The target is a bacterial TfoX/Sxy family protein.

Target sequence: MAYSEELASRIRAALAHREAVTEKRMFGGLTFLVGGRMSCGVLRDDLVLRVSGQDYEEALAHPHARPMDFTGEPMKGFLYIGLEGYQRQEDLQRWLAQALAYVDAAPPKRTSRRPARKSPGGIAPRPT

Starting nanobody, numbered sequentially along the chain: EVQLVESGGGLVQAGGSLRLSCVASGIGYKLKNAAWYRQPPGNERDWVATILGGQTDSADSVKGRFTVSRDNAKNTLYLQMNSLEPEDTATYYCWDVEHDIWGQGTLVTVSS

Here is the predicted structure of the unmutated complex.
Amino acid sequence: MAYSEELASRIRAALAHREAVTEKRMFGGLTFLVGGRMSCGVLRDDLVLRVSGQDYEEALAHPHARPMDFTGEPMKGFLYIGLEGYQRQEDLQRWLAQALAYVDAAPPKRTSRRPARKSPGGIAPRPT
Amino acid sequence: EVQLVESGGGLVQAGGSLRLSCVASGIGYKLKNAAWYRQPPGNERDWVATILGGQTDSADSVKGRFTVSRDNAKNTLYLQMNSLEPEDTATYYCWDVEHDIWGQGTLVTVSS
């Protein structure tokens, strides 16, 4: 067992009202895709989250939050929340709301039809 | 400016093979943690394969047939597709997982 079934069940319950939710086993854990985008997951007893770049630094400052460094260095926007950080239902709901806010936002424009804003530009991104 | 451009799609007979490329460009930009998704006609975009830190995983429906890889020198992500089936017909998209950047897609049509 590479992931907590108890946490998985709590996430399923919290996402029960959402459409287009699928579960995929990835890298020994369980990943919840919402609208085809990685949103949250479970690895052992850790809650895995994908949050917006705007939310990442604040989220990482919370107790029991850690950068996801699966690759040997932190991946921006991805973090683990240890058991103590989501044990209370209110805390779990708050974390999941951030993950859902990420997937509910339009994908980053990333490449720009105009120069990058607040910095020199890029090629046209997805519309937003 | 950062851009992902997929290529290598086309028409192929069932049982055949095809290699897709996703070339990343942009000053100082390196495509490291990336994935392939596909959108069959009339369906939602679905996960195909992911490479994170040199480790790979893929959807059960393509496991053993599709392989994702990366060439760091060329800043390019690949998807090798073998034993293609008509159900693999889709537009295939490259996604930079870390920066949440998508390419415009390349169409693969598998005929019976």
């Amino acid at each position: 067992m590479a992931y907590s079934e108890e946490l998985a069940s709590r996430i399923r319950a919290a996402l029960a009202h959402r459409e287009a939710v699928t579960e995929k086993r990835m890298f020994g854990g369980l990943t919840f895709l919402v609208g085809g985008r990685m949103s949250c997951g479970v690895l052992r007893d850790d809650l895995v989250l994908r949050v917006s770049g705007q939310d990442y630094e604040e989220a990482l400052a919370h107790p029991h939050a850690r950068p996801m460094d699966f690759t040997g260095e932190p991946m921006k926007g991805f973090l683990y929340i240890g058991l103590e950080g989501y044990q209370r239902q209110e805390d779990l709901q708050r974390w999941l709301a951030q993950a859902l806010a990420y997937v509910d936002a339009a994908p980053p424009k990333r490449t720009s039809r105009r120069p990058a804003r607040k910095s020199p530009g890029g090629i046209a991104p997805r519309p937003t | 400016e950062v851009q992902l451009v997929e290529s290598g799609g086309g028409l192929v007979q069932a049982g055949g093979s095809l290699r897709l490329s996703c070339v990343a460009s942009g000053i100082g930009y390196k495509l490291k943690n990336a994935a392939w998704y596909r959108q069959p006609p009339g369906n939602e975009r679905d996960w195909v394969a992911t490479i994170l830190g040199g480790q790979t995983d893929s959807a059960d429906s393509v496991k053993g047939r599709f392989t994702v890889s990366r060439d760091n020198a060329k800043n390019t992500l690949y998807l090798q597709m073998n034993s293609l089936e008509p159900e693999d017909t889709a537009t295939y998209y490259c996604w930079d997982v870390e920066h949440d950047i998508w390419g415009q897609g390349t169409l693969v049509t598998v005929s019976s």

All structures and binding effects described here are predicted, not measured.

The first variant puts alanine in place of the binder's Leu52, in CDR2, and predicted binding falls far below that of the starting design. Leucine rests against the target's Phe27, Phe70 and Met75, whereas the alanine variant has no reliable pose. A methyl group is probably too small to cover this hydrophobic patch.

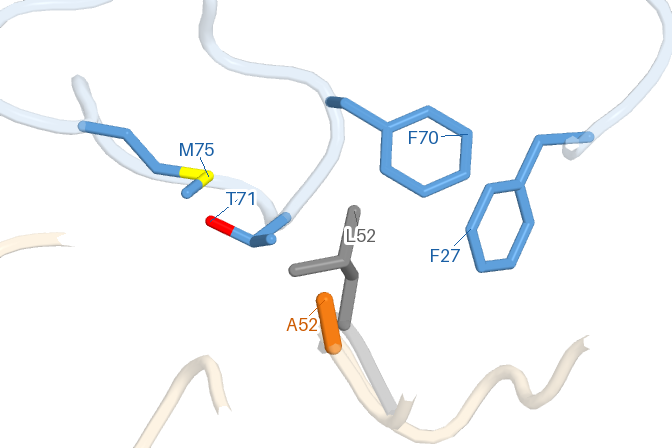
Alanine in place of Leu52, overlaid on the earlier pose near target Phe27, Phe70 and Met75, with the old side chain gray, the new one orange and target residues blue. Here and below, any dashes link polar atoms that lie close in one sampled model; the text counts only contacts that most of the models share.

Aspartate in place of Gly53, in the binder's CDR2, is a large predicted setback. Glycine only grazes target Thr71, and with aspartate the binder cannot be placed confidently. The loop may need glycine's small size or backbone freedom.

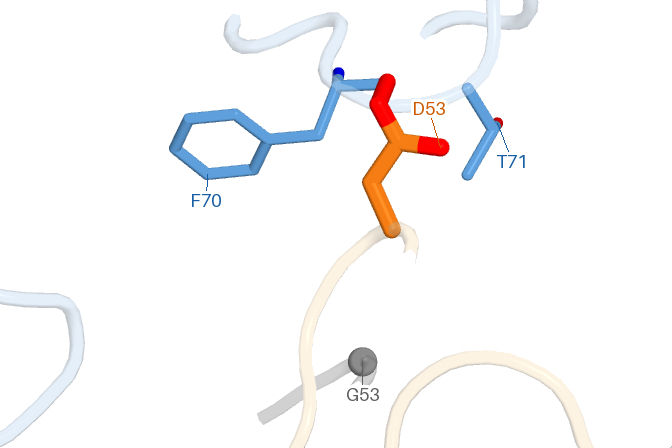
Aspartate in place of Gly53, near target Phe70 and Thr71.

Against the starting design, isoleucine in place of the binder's Val97, in CDR3, wins on predicted binding. Both residues lie against target Phe78 and hydrogen-bond through their backbone to target Arg50. Elsewhere, binder Glu1 gains contact with target Thr111, but the local contacts do not explain the gain. This becomes the best design so far.

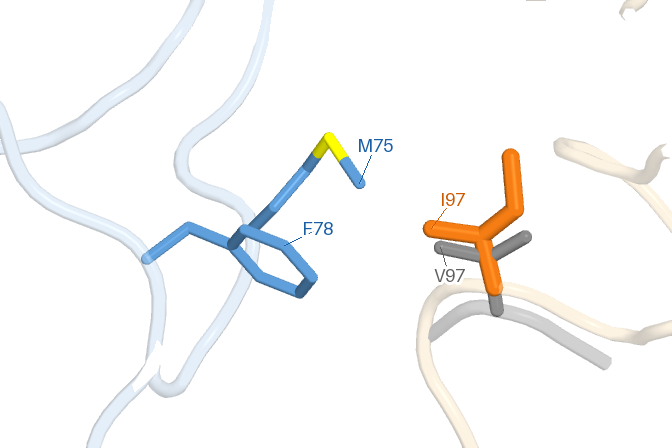
Isoleucine in place of Val97, near target Met75 and Phe78.

With serine in place of Gly54 and lysine in place of Gln55, both in CDR2, the binder is expected to bind tighter. Position 54 has no lasting contact either way, and lysine leans on target Phe70 as glutamine does. Neither swap can be credited alone, and both are carried forward.

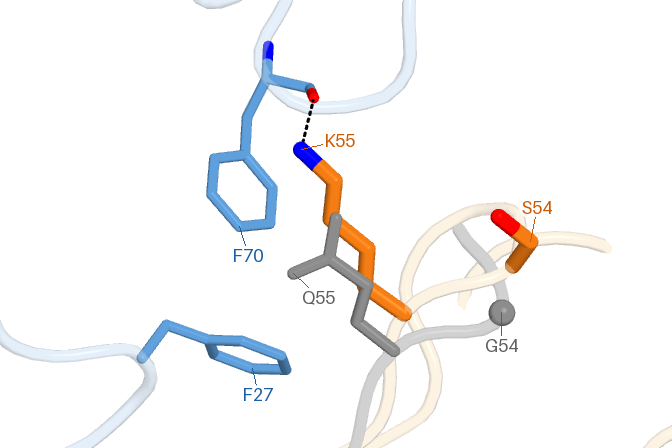
Serine in place of Gly54 and lysine in place of Gln55, near target Phe27 and Phe70.

For lysine in place of Leu52 and serine in place of Asp57, both in the binder's CDR2, the prediction is, in short, much worse. Leu52 covers the hydrophobic patch, while Asp57 touches target Phe27 and hydrogen-bonds to its backbone. The variant has no dependable pose, perhaps from burying a charge, losing that bond, or both.

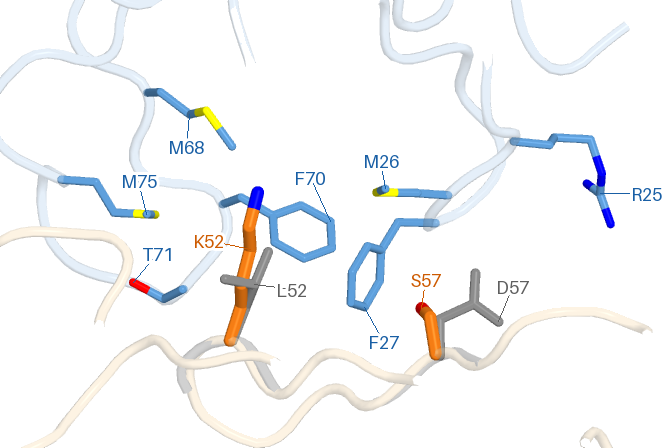
Lysine in place of Leu52 and serine in place of Asp57, overlaid on the earlier pose near target Phe27, Phe70 and Met75.

With phenylalanine in place of the binder's Glu98, in CDR3, modelled binding drops steeply from the best design so far. Glutamate lies against target Met75, and its backbone hydrogen-bonds to target Arg50. No clear binding mode emerges with phenylalanine, whose rigid, nonpolar ring may not fit where a flexible, polar chain does.

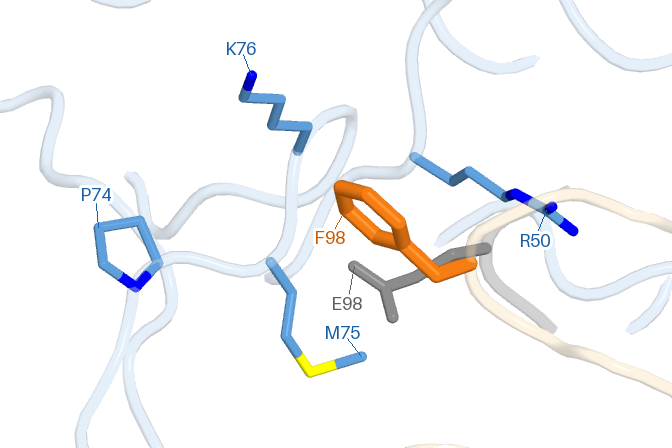
Phenylalanine in place of Glu98, near target Arg50, Met75 and Lys76.

Tyrosine in place of the binder's Leu52, together with arginine in place of its Ile97, amounts to a major computed setback. The old residues meet hydrophobic surfaces, including target Phe27 and Phe78 respectively, and the variant's placement is uncertain. Extra bulk or polarity at either site could be responsible.

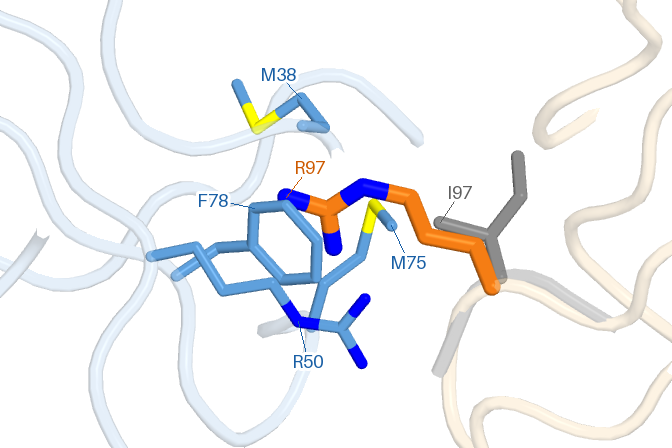
Arginine in place of Ile97, overlaid on the earlier pose near target Arg50, Met75 and Phe78.

Against the best design so far, tyrosine in place of the binder's Ser58, in CDR2, loses on predicted binding. Neither residue keeps in touch with the target, although binder Tyr37 newly meets target Leu33. These contacts do not explain the loss, and serine stays.

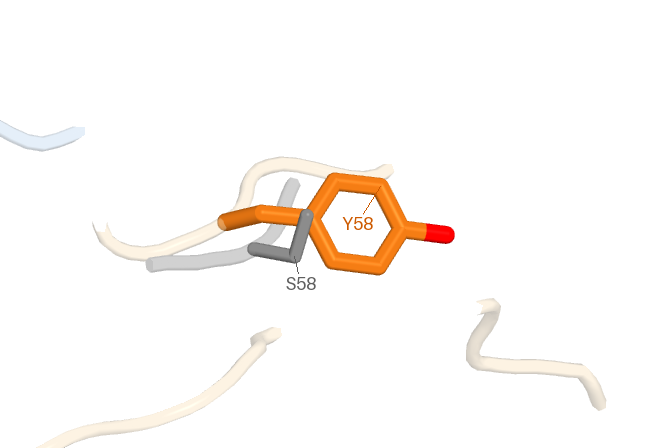
Tyrosine in place of Ser58, with no target residue close enough to draw.

With asparagine in place of Thr56 in CDR2 and glycine in place of Asp100 in CDR3, the binder is expected to bind far more loosely. Position 56 just brushes target Phe27 in both designs. Asp100, however, forms a salt bridge with target Arg37, hydrogen-bonds to target Tyr102 and sits against target Pro108, while glycine makes only glancing contacts. Losing the carboxylate is the likelier cause, though the swaps are not tested separately.

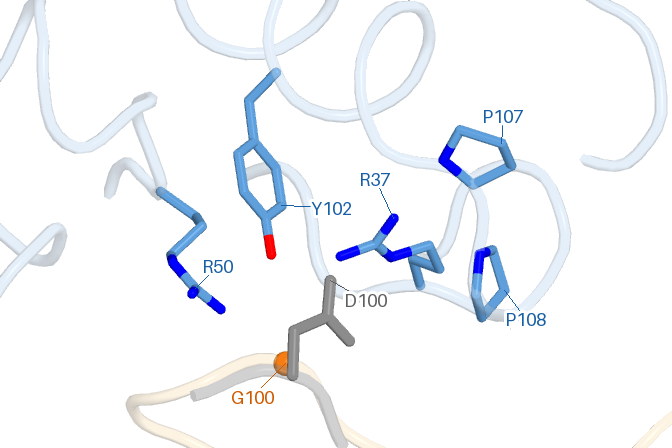
Glycine in place of Asp100, near target Arg37, Tyr102 and Pro108.

For glutamate in place of Asp100 and glycine in place of Ile101, both in the binder's CDR3, the one-word prediction is worse. Glutamate preserves the bonds to target Arg37 and Tyr102, and rests on that tyrosine instead of target Pro108. Glycine gives up isoleucine's contact with target Arg110 and may also loosen the loop.

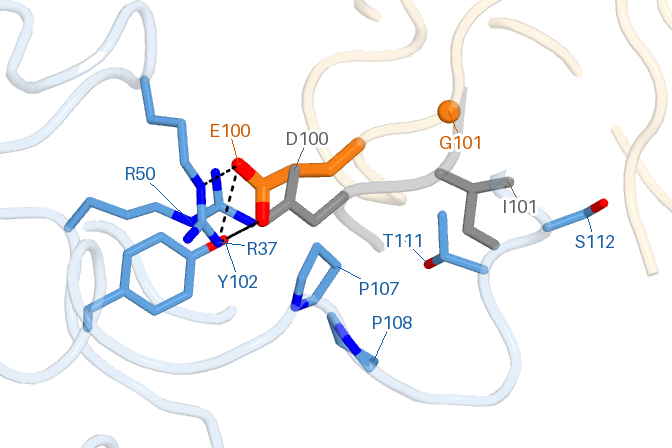
Glutamate in place of Asp100 and glycine in place of Ile101, near target Arg37, Tyr102 and Pro108.

Tryptophan in place of the binder's Lys55 sends modelled binding sharply downward. Lysine lies along target Phe70, but the tryptophan variant settles into no convincing pose. Since glutamine also makes this contact, the site may suit a slender, flexible chain better than a broad ring.

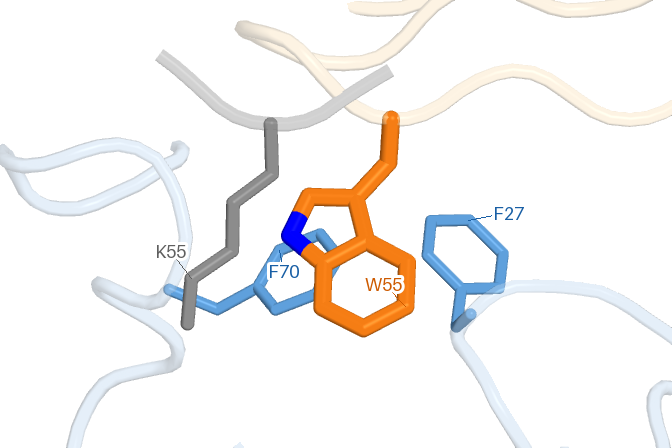
Tryptophan in place of Lys55, near target Phe27 and Phe70.

Arginine in place of the binder's Asn33, in CDR1, is a severe predicted setback. Asparagine nestles against target Met75, and with arginine the complex is no longer modelled with confidence. A long, charged side chain may crowd this spot.

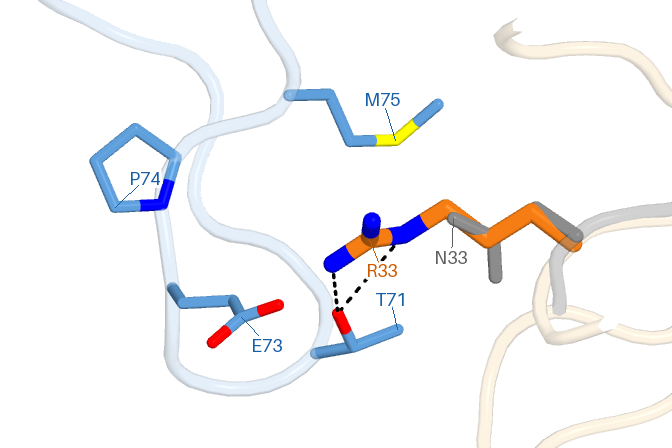
Arginine in place of Asn33, near target Glu73 and Met75.

Compared with the best design so far, tryptophan in place of the binder's Asp57 loses heavily on computed binding. The ring reaches target Phe27, Gly28 and Phe70, but the hydrogen bond to the Phe27 backbone disappears and the binder shifts. Broader packing apparently cannot replace a well-placed polar bond.

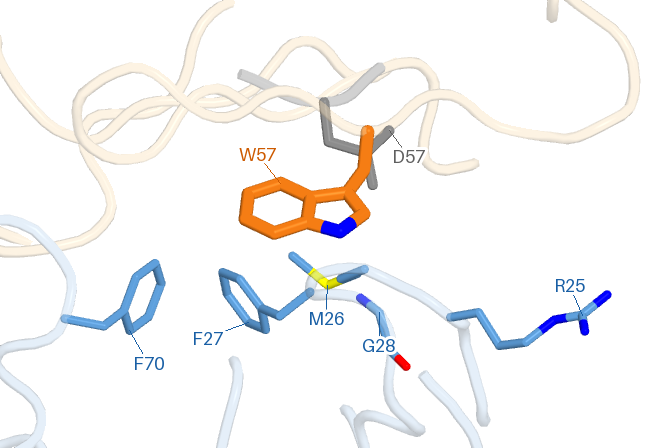
Tryptophan in place of Asp57, near target Phe27, Gly28 and Phe70.

With phenylalanine in place of its Leu52, the binder is expected to bind more loosely. The ring retains contact with target Phe27 and Phe70 but trades target Met75 for Thr71, and the pose moves. This suggests that the patch selects for shape as well as hydrophobicity, and leucine stays.

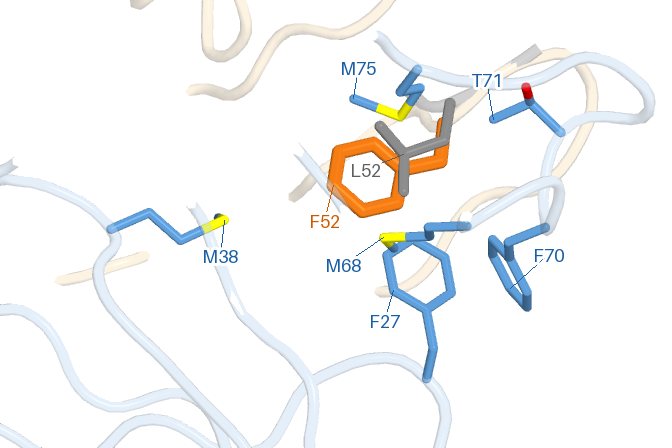
Phenylalanine in place of Leu52, near target Phe27, Phe70, Thr71 and Met75.

For leucine in place of the binder's Trp95, at the base of CDR3, the prediction in a word is better. Tryptophan touches target Met38, whereas leucine has no persistent target contact, so the contacts do not account for the gain. A smaller residue might let the loop sit more comfortably. The swap joins the best design so far.

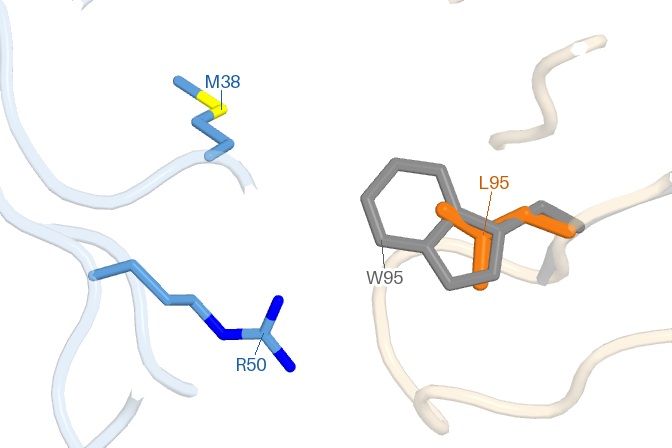
Leucine in place of Trp95, near target Met38 and Arg50.

With valine in place of Ile97 and glutamate in place of Asp100, both in the binder's CDR3, modelled binding moves upward. Valine keeps the contacts with target Arg50 and Phe78 and adds target Met75. Glutamate keeps the bonds to target Arg37 and Tyr102 while also packing against that tyrosine and target Pro107. Elsewhere, binder Glu44 meets target Ala20. Both swaps are kept, though neither can take the credit alone. Isoleucine's earlier win and glutamate's earlier loss alongside Gly101 suggest that the accompanying changes matter.

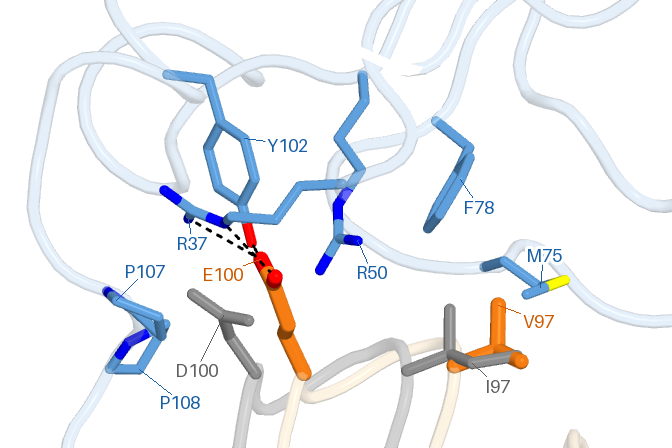
Valine in place of Ile97 and glutamate in place of Asp100, near target Arg37, Met75, Phe78, Tyr102 and Pro107.

Leucine in place of the binder's Asp57 comes out as a large predicted setback. Leucine is similar in size, but its side chain cannot make aspartate's hydrogen bond to the target's Phe27 backbone, and no trustworthy pose results. Together with the other swaps here, this points to a need for the carboxylate.

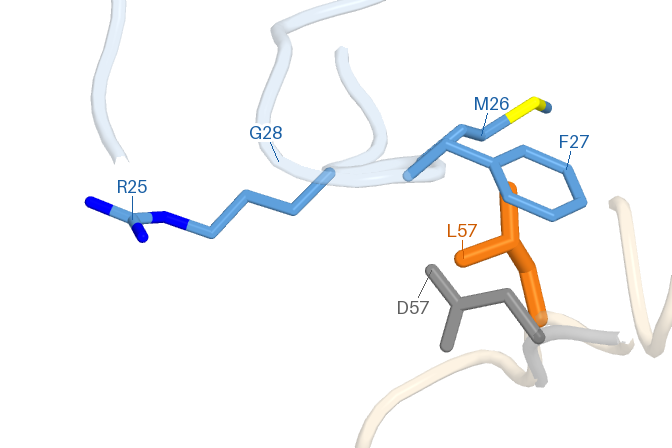
Leucine in place of Asp57, overlaid on the earlier pose near target Met26, Phe27 and Gly28.

The best design overall has serine in place of Gly54, lysine in place of Gln55, leucine in place of Trp95 and glutamate in place of Asp100, with position 97 back at valine. It is predicted to bind far better than the start, and its interface is modelled with confidence.

Final sequence: EVQLVESGGGLVQAGGSLRLSCVASGIGYKLKNAAWYRQPPGNERDWVATILGSKTDSADSVKGRFTVSRDNAKNTLYLQMNSLEPEDTATYYCLDVEHEIWGQGTLVTVSS

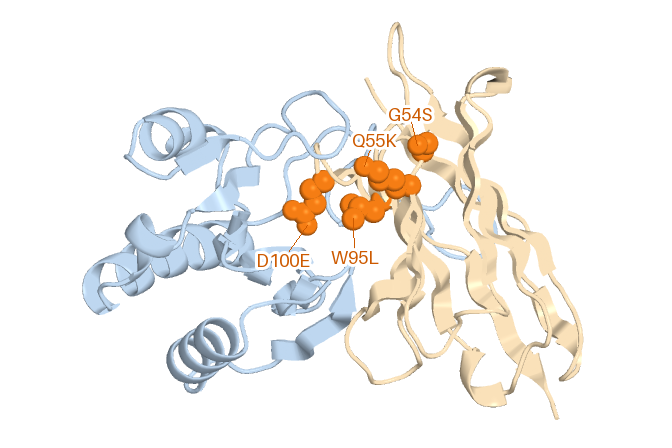
The whole final complex, with the target pale blue, the binder pale orange and side chains that differ from the start as orange spheres.

The predictions favor a binder that covers the target's Phe27, Phe70 and Met75 with a medium-sized aliphatic side chain, Leu52. Around it on the binder, they favor a compact Asn33, glycine at 53, a flexible chain such as lysine at 55, and Asp57 for its bond to the target backbone. In CDR3, they favor valine or isoleucine at 97 against target Phe78, Glu98 beside target Arg50 and Met75, and an acid at 100 to engage target Arg37 and Tyr102. Leucine is preferred to tryptophan at binder position 95, and binder Ile101 seems worth keeping against target Arg110. The final model also has salt bridges from binder Lys32 and Asp46 to target Glu73 and Lys24 respectively, though no variant tests them.

On the binder, the predictions argue against shrinking Leu52 or making it aromatic, putting large rings at 55, 58 or 98, and placing hydrophobic residues at 57. They also disfavor arginine at 33 and aspartate at 53. Positive charge at 52 or 97 and glycine at 100 or 101 look unfavorable too, but that evidence comes only from paired swaps.